Antibody Fv design against a DUF3703 domain-containing protein

This site asks a binder to cover exposed leucine, valine and proline while accommodating the charged side chains and loop backbone around them. It belongs to a DUF3703 domain-containing protein from Actinomycetota. All structures and binding outcomes here are computed, and none has been tested experimentally.

Target sequence: MPDLRRLTTPQLVRDVIAAELDAAREADDPWPHLERAHIASQPWAWPHTRVHAAMFATAIRQRDRREAVGQVVRIVVAGPGSLAGRYPSGNTGRSDVPLTQVAPVPDDLRALLDQTT

Starting Fv: VH: DVQLQESGPSLVKPSQTLSLTCSVTGDSIGRGFYSWIRKFPGNRLEYMGYVLSGDKQSYNPSLKSRISITRDTSKNQYYLDLNSVTTEDTATYYCANFLTLYWGQGTLVTVSA VL: DIVLTQSPATLSVTPGNSVSLSCRASQSVEQFLHWYQQKSHESPRLLIKAASKPESGIPSRFSGSGSGTDFTLSINSVETEDFGMYFCQQLFDSNLTFGGGTKLEIK

Binder residues carry H: for the heavy chain or L: for the light, and target residues have no prefix. Numbering is sequential along each chain.

The first candidate combines H:L101V, L:F32Y and L:L91F. H:Leu101 rests on Gln115, L:Phe32 meets Pro10, Trp44 and Thr116, and L:Leu91 only grazes the target. The variant is a better predicted binder than the start, and all three mutations carry forward. L:Tyr32 hydrogen-bonds to Trp44 and the Thr8 backbone, L:Phe91 covers Pro10, Leu12 and Thr116, and H:Val101 makes no lasting contact. The added hydroxyl and fuller packing plausibly help, though their contributions cannot be separated.

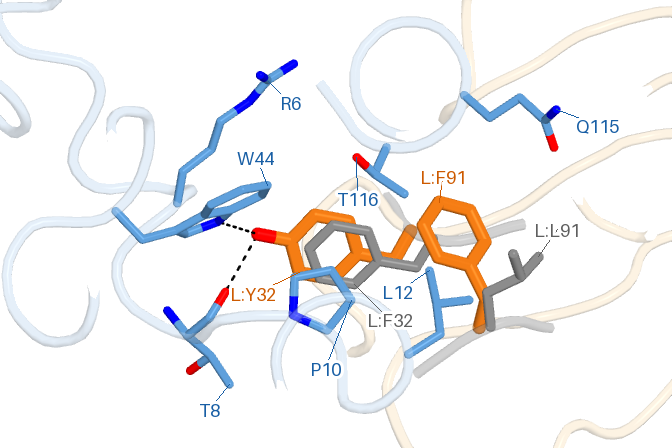
L:F32Y and L:L91F near Thr8, Pro10, Leu12 and Trp44, with old side chains gray, new ones orange and target residues blue. Throughout, dashed lines are the polar contacts of just the one model drawn; only those that persist from model to model count as bonds in the text.

H:R31Q and L:Y32N replace an arginine that pairs with Glu20 beside like-charged Arg36, and the tyrosine bonded to Thr8 and Trp44. In simulations, this candidate is predicted to bind less favorably than the best design so far. Both new residues scarcely reach the target, and asparagine is probably too short to span Thr8 and Trp44.

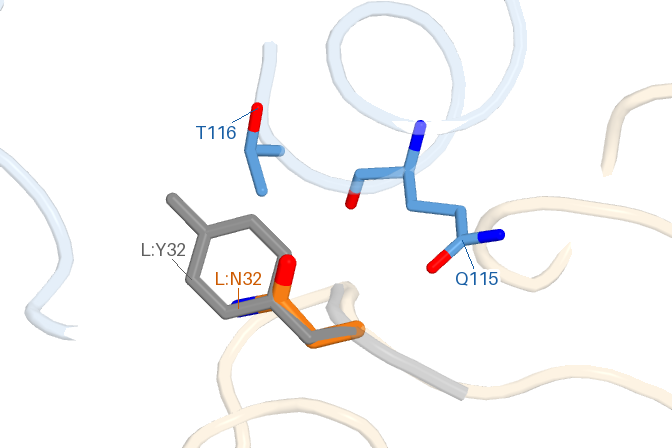
L:Y32N near Gln115 and Thr116, with the old binder laid onto the new pose.

H:F98G, H:T100Q and L:Q31I alter two residues that brush Gln115 and one that skims the target's N-terminal stretch. Carrying them, the binder is predicted to bind like the best design so far, which stays. H:Gly98 makes a backbone hydrogen bond to Gln115 and L:Ile31 meets Leu7, apparently without net benefit.

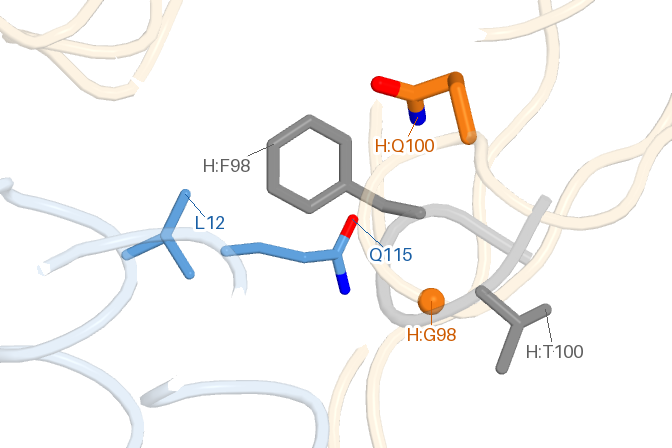
H:F98G and H:T100Q near Leu12 and Gln115.

H:T100S and L:Y32I change the threonine grazing Gln115 and the tyrosine linking Thr8 and Trp44. This candidate is expected to bind less tightly than the best design so far. L:Ile32 lies against Pro10 and Thr116, but nonpolar contact seems a poor substitute for the tyrosine's hydrogen bonds.

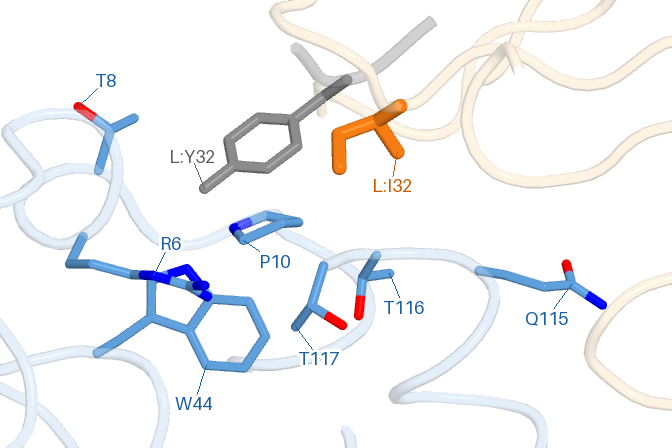
L:Y32I near Thr8, Pro10, Trp44 and Thr116.

Next, H:T100M accompanies L:E30K and L:F92A. L:Glu30 hydrogen-bonds to Thr8, while L:Phe92 leans on Thr8 and pairs backbones with Gln11. The variant is a worse predicted binder than the best design so far. Both light-chain positions nearly disengage and L:Tyr32 loses its hydrogen bonds, suggesting that these neighbors hold the Thr8 loop together.

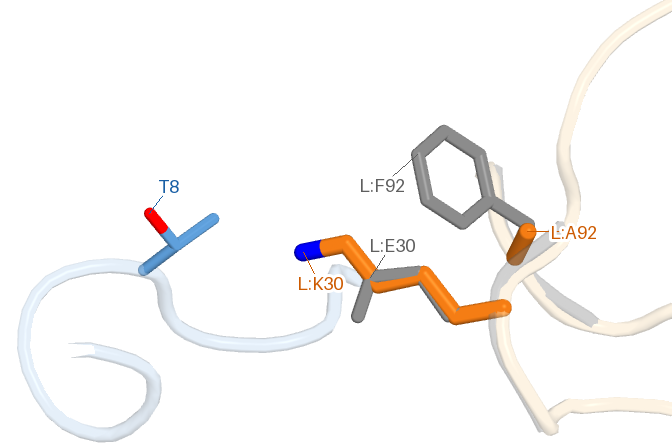
L:E30K and L:F92A near Thr8, with the old binder laid onto the new pose.

H:R31S, H:K56R and H:L99V replace residues touching Glu20, Asp15 and Leu112, respectively. The modeled complex is about as favorable as that of the best design so far, which is retained. H:Ser31 hydrogen-bonds to Asp108, H:Arg56 forms a salt bridge with Asp22, and H:Val99 contacts Ala111 and Leu112. These gains may offset the lost Glu20 pairing.

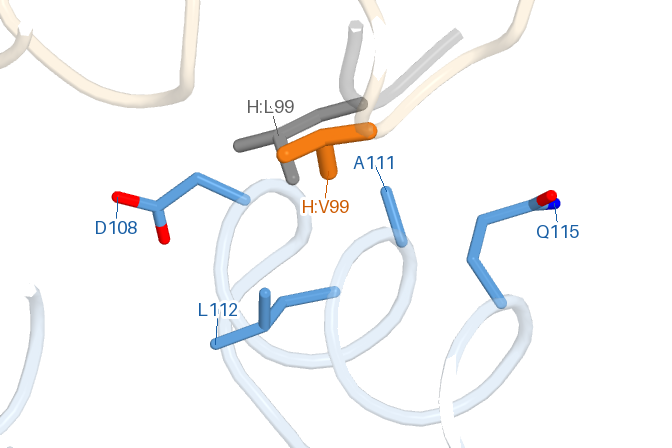
H:L99V near Asp108, Ala111, Leu112 and Gln115.

H:L99H and L:F91S exchange the leucine on Leu112 and the ring covering Pro10, Leu12 and Thr116. With both, the binder is predicted to bind far worse than the best design so far. H:His99 gains hydrogen bonds to Gln115, but L:Ser91 hardly touches the target and L:Tyr32 loses its own bonds. Removing the ring probably leaves a hydrophobic patch poorly covered.

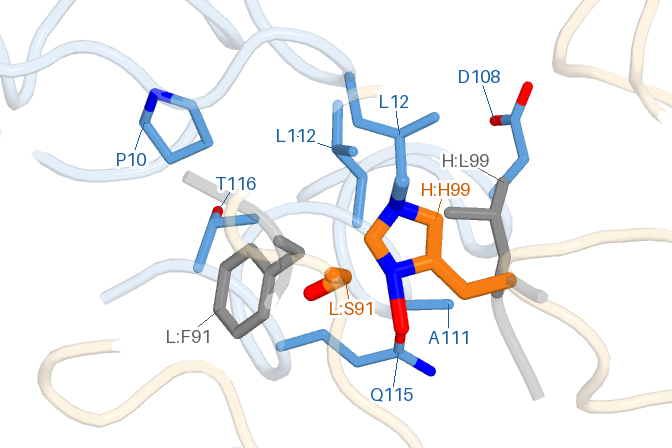
H:L99H and L:F91S near Pro10, Leu12, Leu112 and Gln115.

H:L52M, H:T100Q and L:F91M change a leucine against Asp15, the threonine near Gln115 and the same ring. This candidate is computed to bind less tightly than the best design so far. H:Met52 adds Ala19, but L:Met91 makes only glancing contact, and the hydrogen bonds to Thr8 and Trp44 disappear. A flexible chain apparently cannot replace the flat ring.

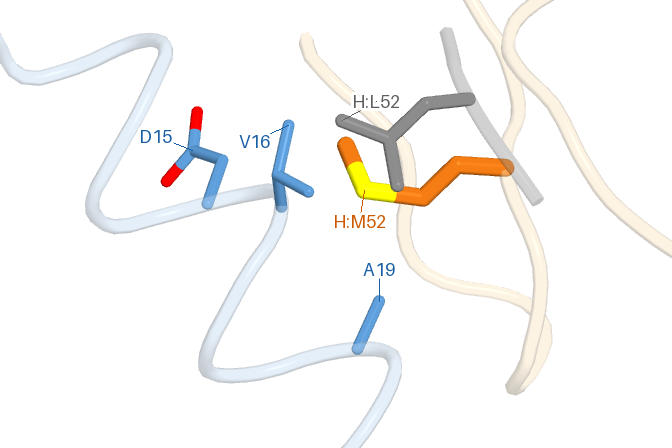
H:L52M near Asp15, Val16 and Ala19.

H:T100N comes with L:E30D, which shortens a partner of Thr8, and L:F91Y, which adds a hydroxyl to the ring on Pro10. The variant is a worse predicted binder than the best design so far. L:Asp30 loses contact, L:Tyr91 hydrogen-bonds to the Gln115 backbone, and L:Tyr32 again loses its bonds. Shorter reach and a redirected ring may both loosen the loop.

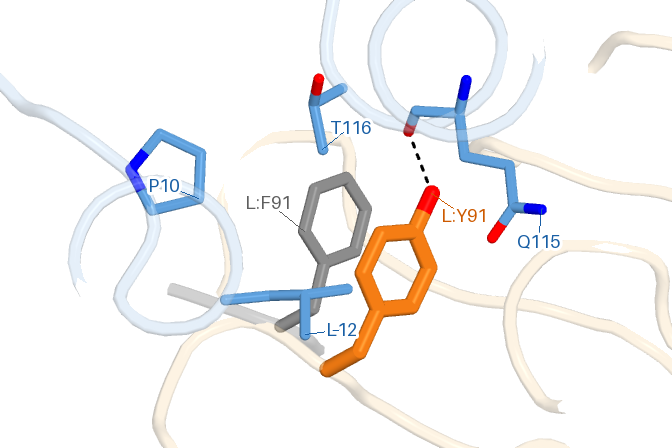
L:F91Y near Pro10, Leu12, Gln115 and Thr116.

H:L99N and L:F92L replace the leucine on Leu112 and the phenylalanine on Thr8 and Gln11. In simulations, this candidate is predicted to bind more favorably than the best design so far, and both mutations are kept. H:Asn99 settles against Gln115, while L:Leu92 preserves the phenylalanine's contacts, so a ring seems unnecessary there. The contacts do not clearly explain the gain.

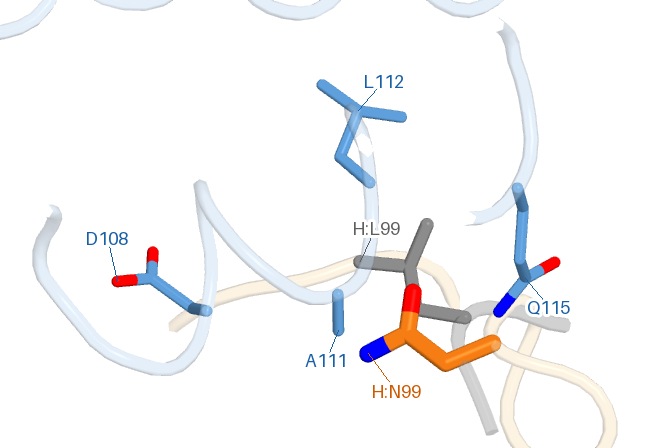
H:L99N near Asp108, Ala111, Leu112 and Gln115.

H:F98G, H:N99S and L:Q31I alter residues now resting on Leu112, Gln115 and Arg5, respectively. Carrying these, the binder is predicted to bind like the best design so far, and they are not adopted. H:Gly98 and L:Ile31 make backbone hydrogen bonds to Gln115 and Arg5, perhaps balancing lost heavy-chain packing.

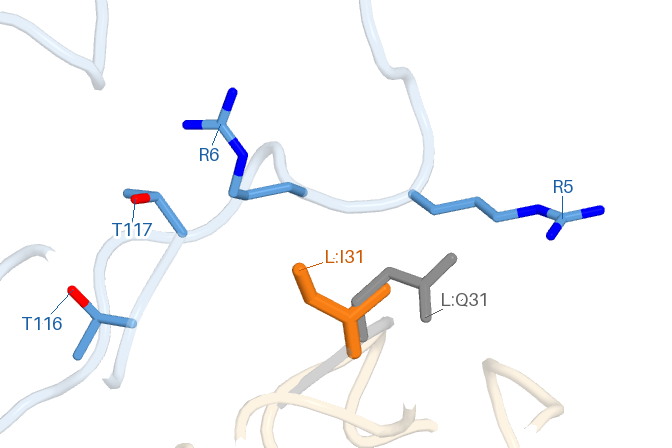
L:Q31I near Arg5 and Arg6.

L:L92I and L:S94F change the leucine on Thr8 and Gln11 and the serine beside Gln11. This candidate is expected to bind less tightly than the best design so far. L:Phe94 reaches Leu12, Asp15 and Val16, but L:Ile92 leaves Thr8 and its backbone bond moves to Leu12. That shift may cost more than the new ring supplies.

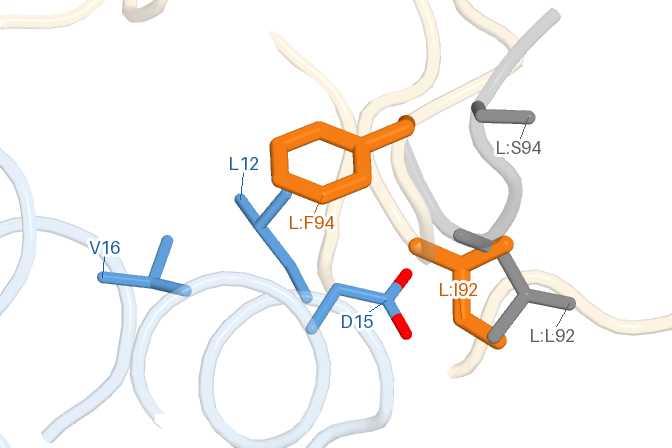
L:L92I and L:S94F near Leu12, Asp15 and Val16, with the old binder laid onto the new pose.

H:S53F and H:N99S replace a serine barely reaching Ala19 and the asparagine on Gln115. The variant is a better predicted binder than the best design so far and takes its place. H:Phe53 lies over Ala19 and Glu20, H:Ser99 touches Ala111, and H:Lys56 regains its starting salt bridge with Asp22. Alanine's small side chain likely leaves room for a ring against the helix, although neither mutation is tested alone.

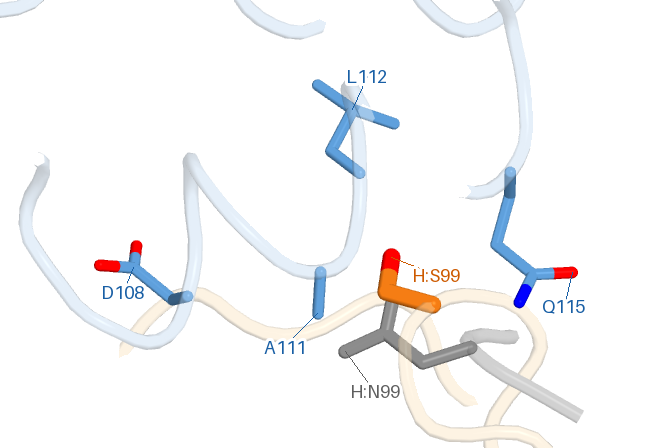
H:N99S near Asp108, Ala111, Leu112 and Gln115.

H:F53W enlarges that ring, and L:Y32L replaces the tyrosine bonded to Thr8 and Trp44. In the modeled complex, this candidate is predicted to bind less favorably than the best design so far. H:Trp53 keeps the same partners, while L:Leu32 touches Pro10 and Thr116 without hydrogen bonding, making it the likelier cause.

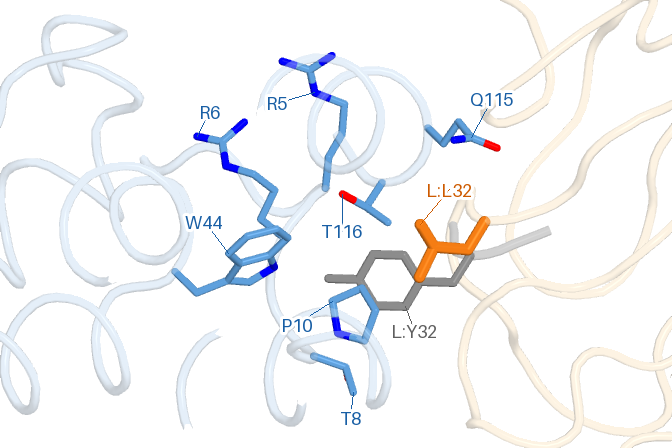
L:Y32L near Thr8, Pro10, Trp44 and Thr116.

L:Q31L and L:K49R change the glutamine on Arg5 and a framework lysine paired with Asp114. With these, the binder is predicted to bind like the best design so far, which stands. L:Leu31 pairs backbones with Arg5, while L:Arg49 trades the salt bridge for a bond to the Asp114 backbone, which L:Lys53 loses. The exchanges may cancel.

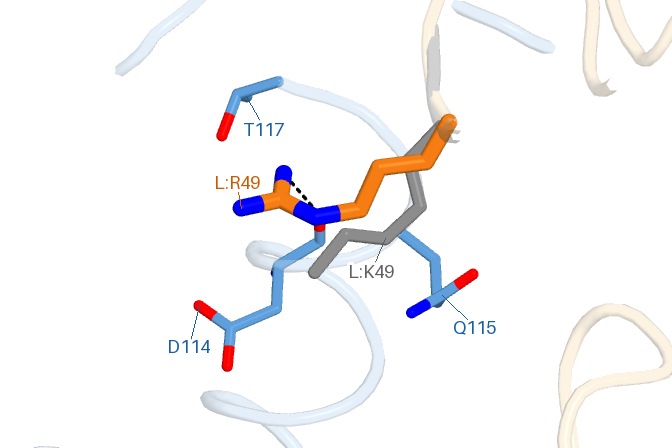
L:K49R near Asp114, Gln115 and Thr117.

L:Y32M and L:F91H replace both aromatic residues on Pro10. This candidate is computed to bind far less tightly than the best design so far. L:Met32 retains only Pro10, and the more polar L:His91 barely engages. Losing hydrogen bonds and hydrophobic cover together probably accounts for the large drop.

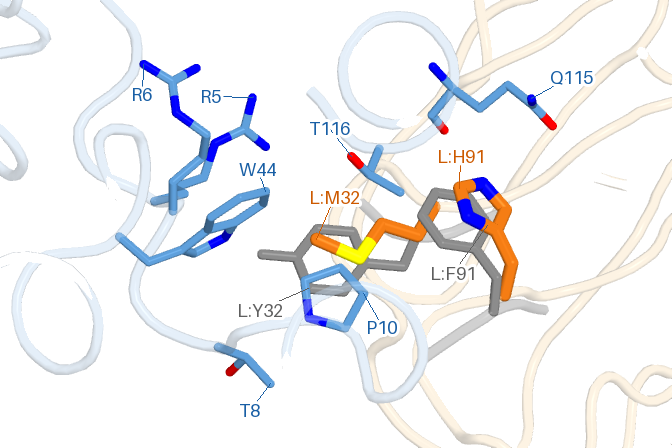
L:Y32M and L:F91H near Thr8, Pro10, Trp44 and Thr116.

L:Y32D, L:K49N and L:L92F alter the tyrosine and leucine on Thr8 and the lysine on Asp114. The variant is a far worse predicted binder than the best design so far. Modeling yields no reliable pose, so new contacts cannot be assigned. Earlier designs tolerate L:Phe92, which casts more suspicion on the other two mutations.

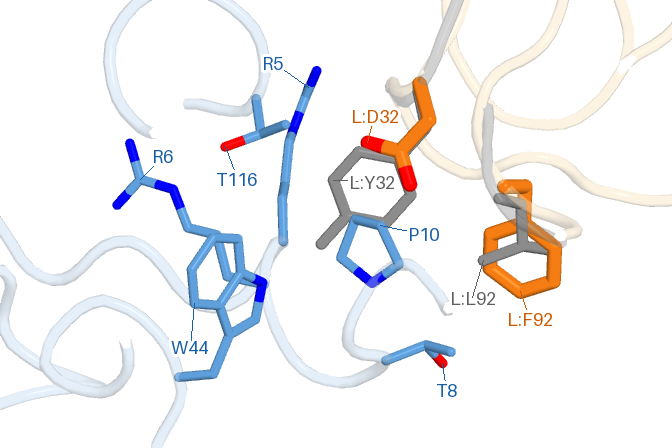
L:Y32D and L:L92F near Thr8, Pro10 and Trp44, with the variant laid onto the earlier design's pose.

H:R31G and L:H34Q replace the arginine contacting Glu20, His33 and Arg36 and a histidine on Gln115. In simulations, this candidate is predicted to bind less favorably than the best design so far. L:Gln34 hydrogen-bonds to Gln115, but H:Gly31 only skims the surface. Unlike the earlier serine, glycine offers no replacement bond, which may explain the loss.

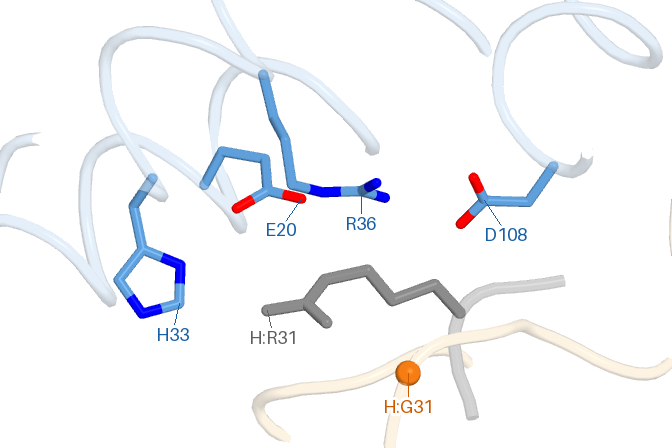
H:R31G near Glu20, His33, Arg36 and Asp108.

The best design overall carries H:S53F, H:L99S, H:L101V, L:F32Y, L:L91F and L:F92L. It is predicted to bind far better than the start, with a confidently modeled interface.

Final Fv: VH: DVQLQESGPSLVKPSQTLSLTCSVTGDSIGRGFYSWIRKFPGNRLEYMGYVLFGDKQSYNPSLKSRISITRDTSKNQYYLDLNSVTTEDTATYYCANFSTVYWGQGTLVTVSA VL: DIVLTQSPATLSVTPGNSVSLSCRASQSVEQYLHWYQQKSHESPRLLIKAASKPESGIPSRFSGSGSGTDFTLSINSVETEDFGMYFCQQFLDSNLTFGGGTKLEIK

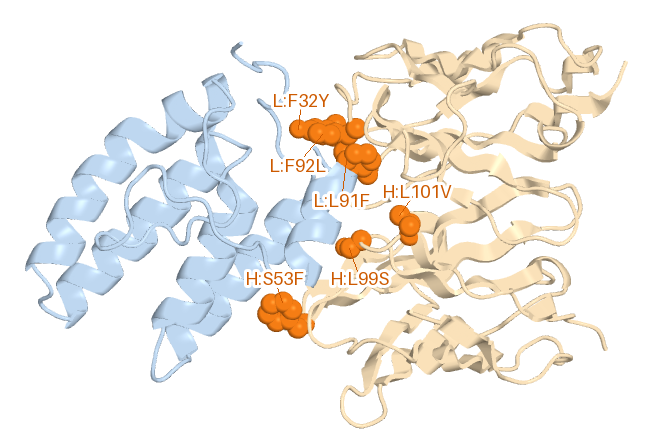
The whole final complex, with the target pale blue, the binder pale orange and side chains that differ from the start as orange spheres.

The predictions most consistently favor a light-chain grip around Thr8 and Pro10. That means L:Tyr32 bridging the Thr8 backbone and Trp44, a nonpolar ring at L:Phe91, the reach of L:Glu30, and L:Leu92 holding its backbone against Gln11. Along the adjoining helix, the favored design places H:Phe33 on Leu12 and Val16 and H:Phe53 over Ala19, with H:Tyr50 bonded to Asp15. Basic side chains meet the acidic residues: H:Arg31 at Glu20, H:Lys56 at Asp22, and L:Lys49 and L:Lys53 at Asp114.

A small polar residue suits H:99, while H:98 and L:31 appear tolerant. Because the mutations come in groups, these assignments remain inferences. The predictions argue against replacing L:Tyr32 or L:Phe91, even with similar side chains, and against gaining contacts elsewhere at the expense of the hydrogen bonds to Thr8, Gln11 and Trp44.